How does a small protein hold on to a surface that mixes exposed backbone, nonpolar patches and charged side chains? The backbone needs hydrogen-bond partners, the patches need side chains of matching shape, and the charges need water or an opposite charge. The target posing this problem is the PDZ domain of the probable periplasmic serine endoprotease DegP-like from Chlamydia pneumoniae.

The target sequence is: QLIRDGQVTRGFLGVTLQPIDAELAACYKLEKVYGALVTDVVKGSPADKAGLKQEDVIIAYNGKEVDSLSMFRNAVSLMNPDTRIVLKVVRE

The starting design, a 73-residue minibinder, is: HGEVTEEEVEATLVPMTREAAFELSLARSRHYYRRLLRRYTGLSSAEIERVLDAMMARERRAWRRAMRRLAAQ

Backbone model:
Amino acid sequence: QLIRDGQVTRGFLGVTLQPIDAELAACYKLEKVYGALVTDVVKGSPADKAGLKQEDVIIAYNGKEVDSLSMFRNAVSLMNPDTRIVLKVVRE
Amino acid sequence: HGEVTEEEVEATLVPMTREAAFELSLARSRHYYRRLLRRYTGLSSAEIERVLDAMMARERRAWRRAMRRLAAQ
């Protein structure tokens, strides 16, 4: 059963992420501590093709605010292939 | 520049198994942390790889636990 759940096909975006702390929030001029920092973008991935860049901070997806890294990861992990995701990012 | 901008990007997700997505993310994270360890520590290359091995093993165990929880639901 565990192997089968790992074989479930879901939507892939192609980013690695890090949580936002107070120092990063201040650096990016965020109103509060939230969002997810993009640490890497997989070449050729949906994120790469969409123009997402390393060091972007994702603050919303499909109009929903990203309150934490885990919230965003969970949301993406449940999305099906061919689903559109609109990301709002803060870029320095 | 010190400017901060808001941008919108739109992506269309592609098919990938949860396992393949995890392994790719893990490989990318290993590379990222290797760079940090080289830049910010005095560890030798061998010491860095041992730290990375331990970090990756922890991530794999956590992922397996998460997959077990999903299978039980």
């Amino acid at each position: 059963q565990l192997i089968r759940d790992g074989q479930v096909t879901r939507g892939f975006l192609g980013v690695t992420l890090q949580p936002i702390d107070a120092e990063l929030a201040a650096c990016y001029k965020l109103e509060k501590v939230y969002g997810a920092l993009v640490t890497d973008v997989v070449k050729g991935s949906p994120a790469d093709k969409a123009g997402l860049k390393q060091e972007d901070v994702i603050i919303a997806y499909n109009g929903k605010e990203v309150d934490s890294l885990s919230m965003f990861r969970n949301a993406v992990s449940l999305m099906n292939p061919d689903t559109r995701i609109v990301l709002k990012v803060v870029r320095e | 520049h010190g400017e901060v901008t808001e941008e919108e990007v739109e992506a269309t997700l592609v098919p990938m198994t949860r396992e393949a997505a995890f392994e790719l993310s893990l490989a990318r994270s290993r590379h990222y942390y290797r760079r940090l360890l080289r830049r910010y520590t005095g560890l030798s290359s061998a010491e860095i790889e041992r730290v990375l091995d331990a970090m990756m093993a922890r991530e794999r165990r956590a992922w397996r636990r998460a997959m077990r929880r999903l299978a039980a639901q």

A long binder strand pairs with the target's backbone, and two helices add further contacts. Residues belong to the binder unless described as the target's. Every structure here, and every gain, loss or tie, is computed rather than measured. Each mutant is made from the template, meaning the best design so far, and compared with it.

What does V14A+R64E do to the interaction with the target? It is predicted to tighten it, and this mutant becomes the template. On the strand, A14 keeps valine's backbone hydrogen bond to target F12 and its contact with target P46, but no longer packs against the former. Position 64, in the second helix, has no lasting target contact either way. The contacts do not explain the gain, and neither substitution can be credited alone.

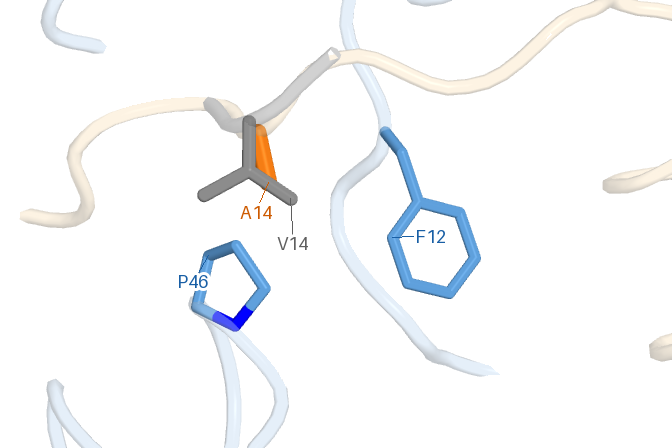
V14A beside target F12 and P46, with the old side chain gray, the new one orange and target residues blue. Throughout, dashed lines are the polar contacts of just the one model drawn; only those that persist from model to model count as bonds in the text.

If the T17N+S25F mutant were made, would it lose grip on the target? Yes, its predicted grip loosens sharply, and no reliable binding arrangement emerges. In the template, strand residue T17 rests against target Q7, while S25 in the first helix grazes target T16. Losing a strand-favoring threonine or crowding in a large ring could be responsible.

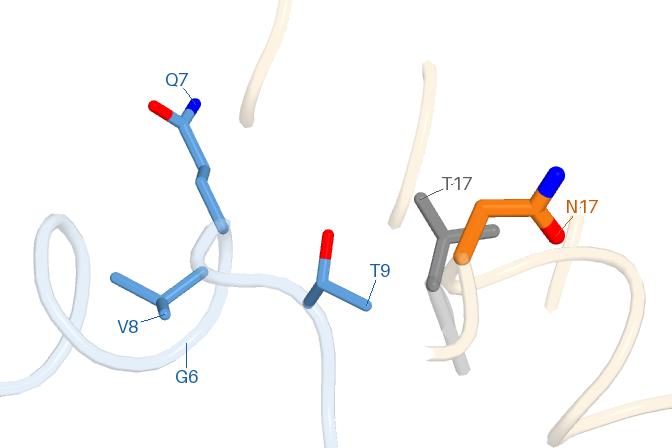
T17N with target G6, Q7, V8 and T9.

Is P15W+Y32K likely to be harmful to binding? Yes, it is predicted to be very harmful, leaving the binder's placement uncertain. P15 on the strand ordinarily meets target P81, and Y32 in the first helix meets target T39. Bulky tryptophan and flexible, charged lysine may be poor stand-ins for those rings.

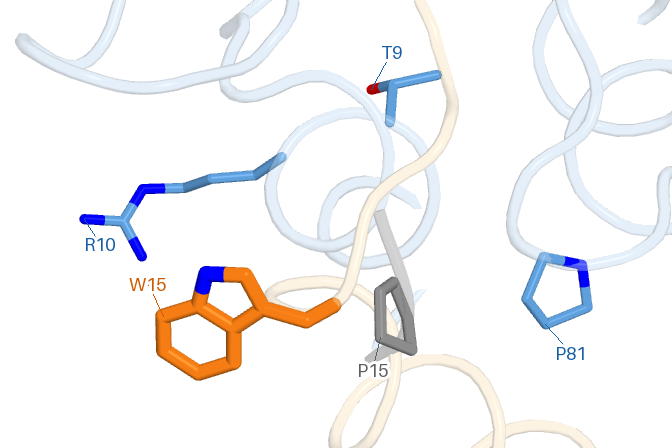
P15W with target T9, R10 and P81.

How is binding affected by R18Y+E19I? Negatively, by prediction. Both positions, at the start of the first helix, keep their backbone hydrogen bonds. Y18 adds packing against target V8, R10 and S77 and removes a close pairing of positive charges, but gives up the salt bridge to target D5, which also loses touch with binder L70. Those losses, or the cost of exposing nonpolar I19, may outweigh the new packing.

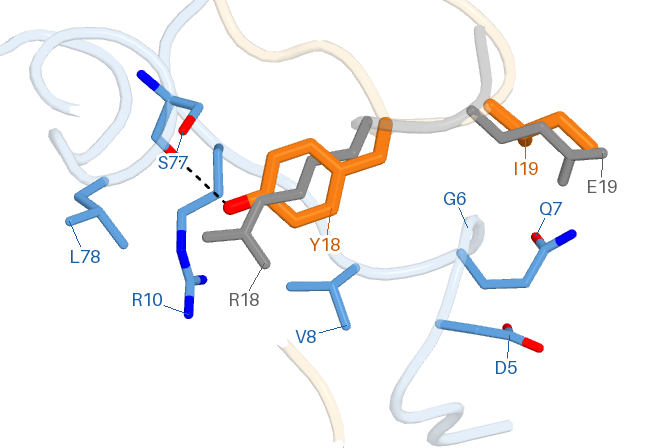
R18Y+E19I with target D5, G6, V8, R10 and S77.

Does V4G+A71E outperform the template at binding? No, they are predicted to perform alike, so the template stays. Loop residue V4 nestles against target Y28, K29, V90 and E92, whereas glycine only skims that area. In the second helix, E71 turns a faint contact into hydrogen bonds with the backbone of target R4 and D5. The loss and gain may cancel, or both may be minor.

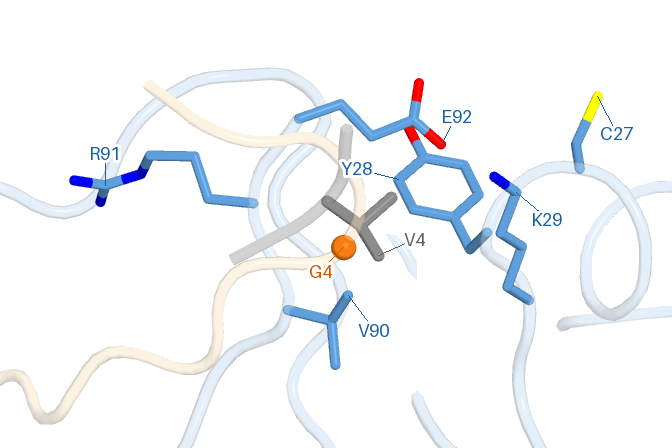
V4G with target Y28, K29, V90 and E92.

Does E3R+V9N hurt binding? No, predicted binding is essentially unchanged, and the pair is not kept. Loop position 3 remains at the fringe. N9 preserves the strand's backbone pairing with target L87, touches target A50 and L52, and hydrogen-bonds to the backbone of target A50, which may compensate for its polarity. Nearby, E7 trades packing for a salt bridge with target R91.

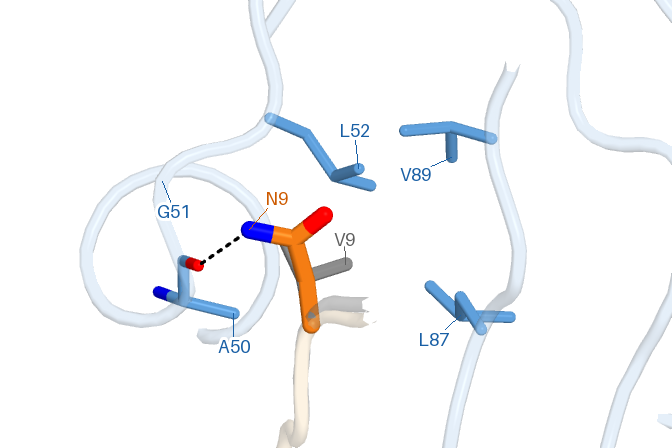
V9N with target A50, L52 and L87.

What does V4K+A14K do to the interaction? It loosens the modelled interaction. K4 gains a hydrogen bond to the backbone of target K29 but loses contact with target Y28 and E92. K14 retains alanine's contacts while bringing a positive charge close to target K49. Repulsion and reduced packing are both plausible causes.

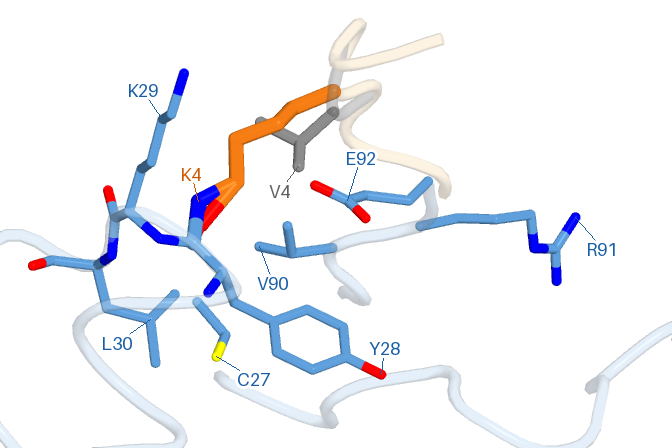
V4K with target Y28, K29, V90 and E92.

Would the R28Y+A71I mutant lose grip on the target? Yes, its computed grip is far weaker, with no dependable bound structure. R28, in the first helix, forms a salt bridge with target D40 and a hydrogen bond to the backbone of target V41. Neutral tyrosine cannot replace that charge pairing. Since A71 hardly reaches target D5, R28Y is the likelier cause, though it is not tested alone.

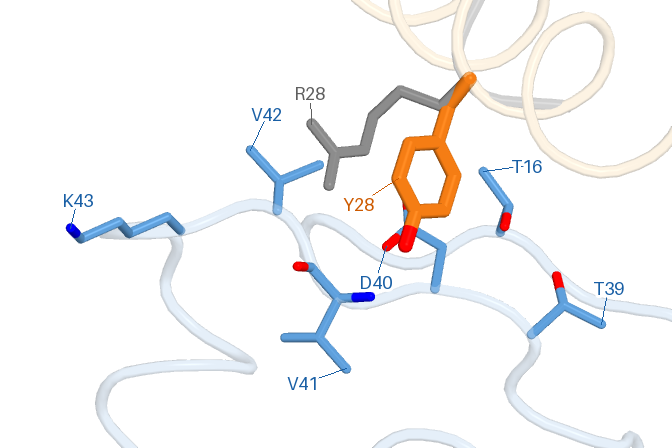
R28Y overlaid on the template's pose, with target D40, V41 and V42.

Is E3Q+A11Y likely to harm binding? Yes, severe harm is predicted, and the binder cannot be placed reliably. E3 is peripheral, but A11 lies against target P46 while its backbone pairs with target I85. A tyrosine ring may not fit where the two chains approach so closely.

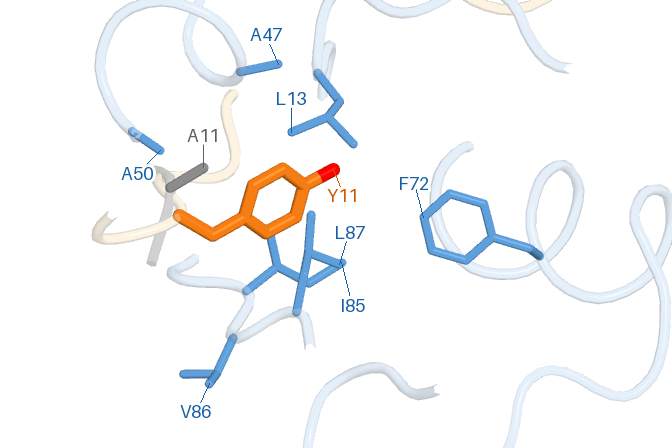
A11Y overlaid on the template's pose, with target A47, A50, I85 and L87.

How does binding respond to L13F+A14G? Very negatively in the prediction, which yields no trustworthy arrangement. Strand residue L13 sits among target G11, F12, L13, M79 and I85, a largely nonpolar pocket. Phenylalanine adds bulk there, while glycine removes the methyl group beside target P46 and makes the backbone more flexible. A slackened strand could explain the loss, but this pair does not separate the two effects.

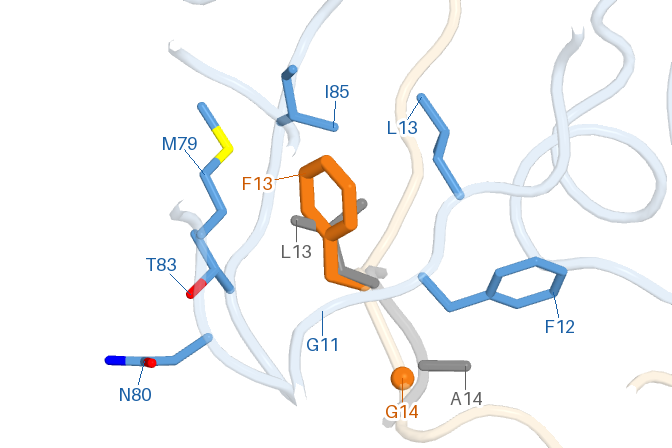
L13F+A14G with target G11, F12, L13, M79 and I85.

Does E7D+L13E outperform the template? No, it is predicted to underperform badly, and its position on the target is unresolved. Glutamate at 13 would put a charge into the nonpolar pocket, probably at a high cost in lost hydration. Aspartate at 7, shorter and less suited to strands, might also disturb the contacts with target V89 and R91.

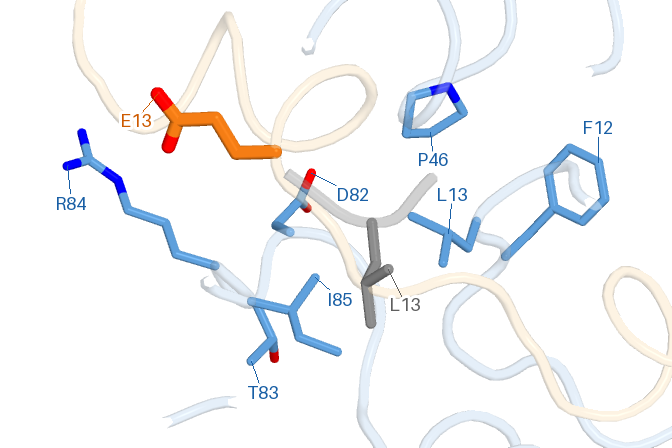
L13E overlaid on the template's pose, with target F12, L13, T83 and I85.

Does E10F+T17S hurt binding? No, computed binding holds about level, and the template is retained. F10 loses the strand's salt bridge to target R84 but still leans on target V86, and S17 keeps the contact with target Q7. The salt bridge may be dispensable, or offset by new packing of V9 against target L52 and V89.

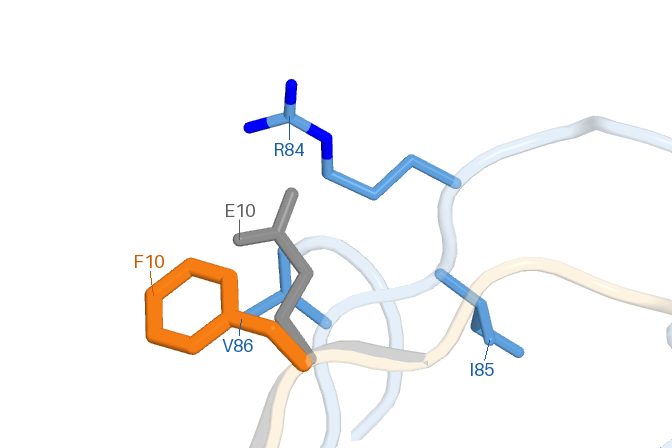
E10F with target R84, I85 and V86.

What does V9W+P15S do to the interaction? It greatly loosens the predicted interaction, leaving no credible docking arrangement. Tryptophan may be too large for the space V9 occupies by target A50 and L87. Serine also removes proline's rigidity beside target P81, so either substitution could contribute.

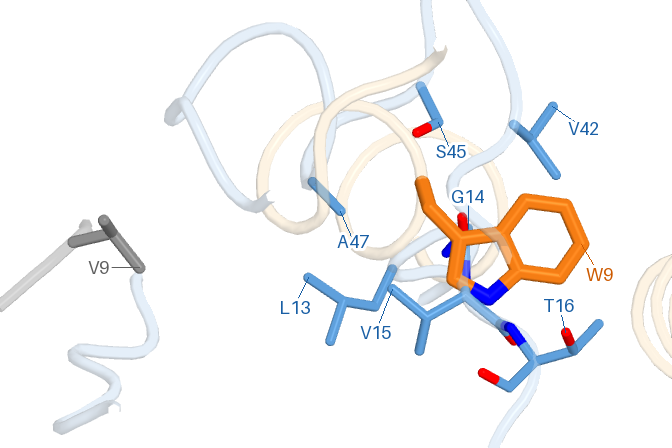
V9W overlaid on the template's pose, with target L13, V15, V42 and A47.

If E3Y+Y33F were made, would it lose grip? Yes, its grip is expected to loosen. Y3 stays as marginal as E3, and F33 in the first helix loses tyrosine's glancing contact with target Q18. Elsewhere, R18 loses its salt bridge to target D5, and R28 its hydrogen bond to target V41. The helices may shift, but the local contacts explain little.

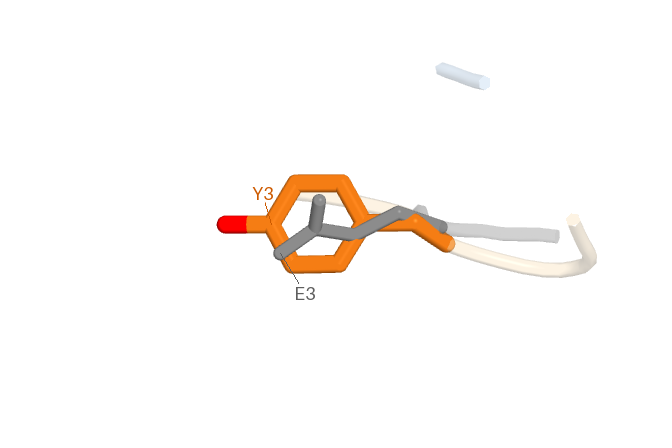
E3Y, with no target residue near enough to be drawn.

Is A11K+L13A likely to be harmful? Yes, predicted binding falls steeply, and the bound structure is uncertain. Lysine puts a long, charged side chain where A11 meets target P46, and alanine at 13 would leave much of the nonpolar pocket empty. Crowding at one position and a cavity at the other may both matter.

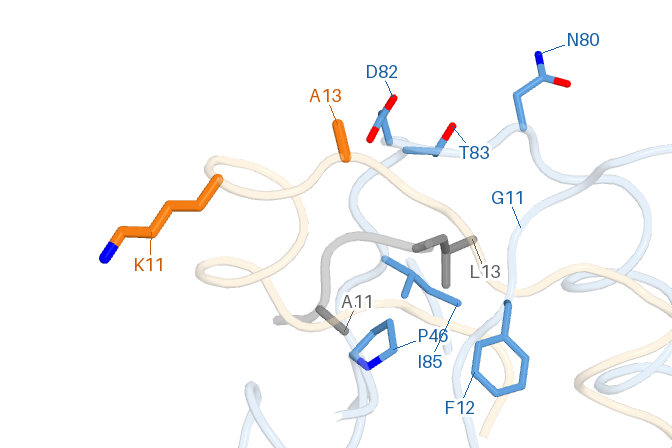
A11K+L13A overlaid on the template's pose, with target F12, P46, T83 and I85.

How is binding affected by E7R+L13F? Very positively, by prediction, and this mutant becomes the template. F13 keeps leucine's pocket contacts and backbone hydrogen bonds, and also packs against target V76 and T83. R7 preserves the pairing with target V89, despite a like charge at target R91. The first helix gains contacts with target F12, G14 and T39, while R18 loses its salt bridge. Fuller occupation of the pocket is a plausible explanation, although R7 may contribute. Evidently F13 can fit, which casts suspicion on glycine in L13F+A14G.

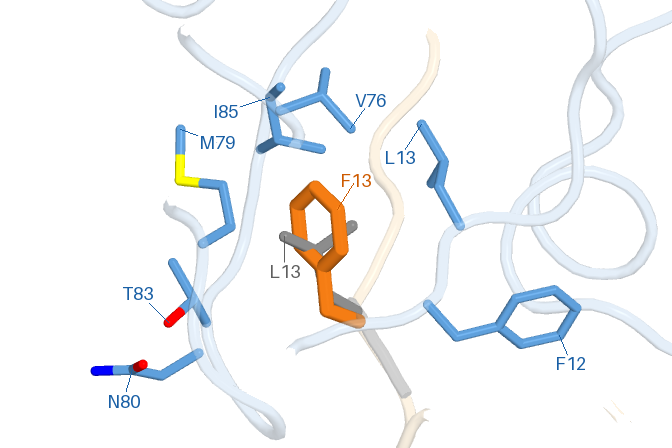
L13F with target F12, V76, M79, T83 and I85.

Does E8F+V9W outperform the new template? No, it is predicted to fall far short, with no reliable placement. In the template, E8 touches target V86, and V9 sits against target A50 while pairing with target L87. Adjacent large rings may disrupt this stretch of strand. Both mutants containing W9 fare poorly, suggesting a size limit, though neither isolates it.

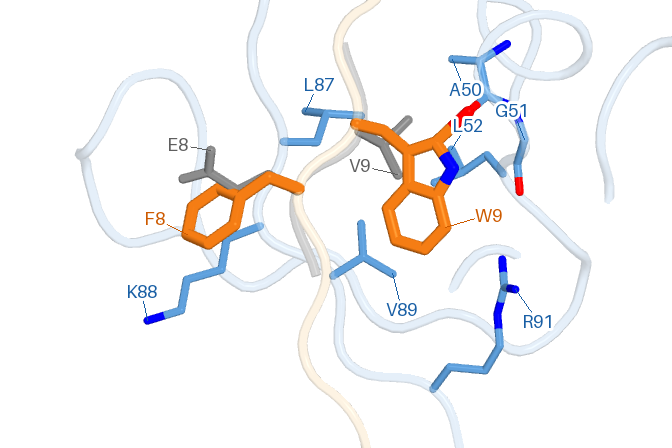
E8F+V9W with target A50, L52, L87 and V89.

The best design overall is E7R+L13F+V14A+R64E, predicted to bind far better than the start, with moderate confidence in its modelled interface. Its sequence is: HGEVTEREVEATFAPMTREAAFELSLARSRHYYRRLLRRYTGLSSAEIERVLDAMMARERRAWERAMRRLAAQ

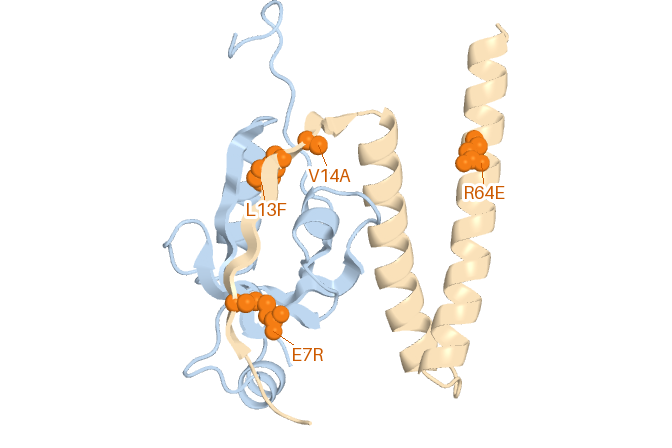
The final complex, with the target pale blue, the binder pale orange and side chains that differ from the start as orange spheres.

The predictions favor a strand whose backbone pairs with target R91, V89, L87, I85, T83 and F12. Because substitutions come in pairs, side-chain preferences remain inferences. Position 13 appears to want a large nonpolar group, with phenylalanine reaching target V76. Around it, the favored choices are alanine at 11 and 14, proline at 15, and a compact residue such as valine or asparagine at 9. The first helix supplies nonpolar contacts to target F12 and an arginine for target D40, initially R28 and finally R34. The predictions argue against bulk at 9, 11 or 15, a charged or tiny side chain at 13, and glycine or lysine at 14.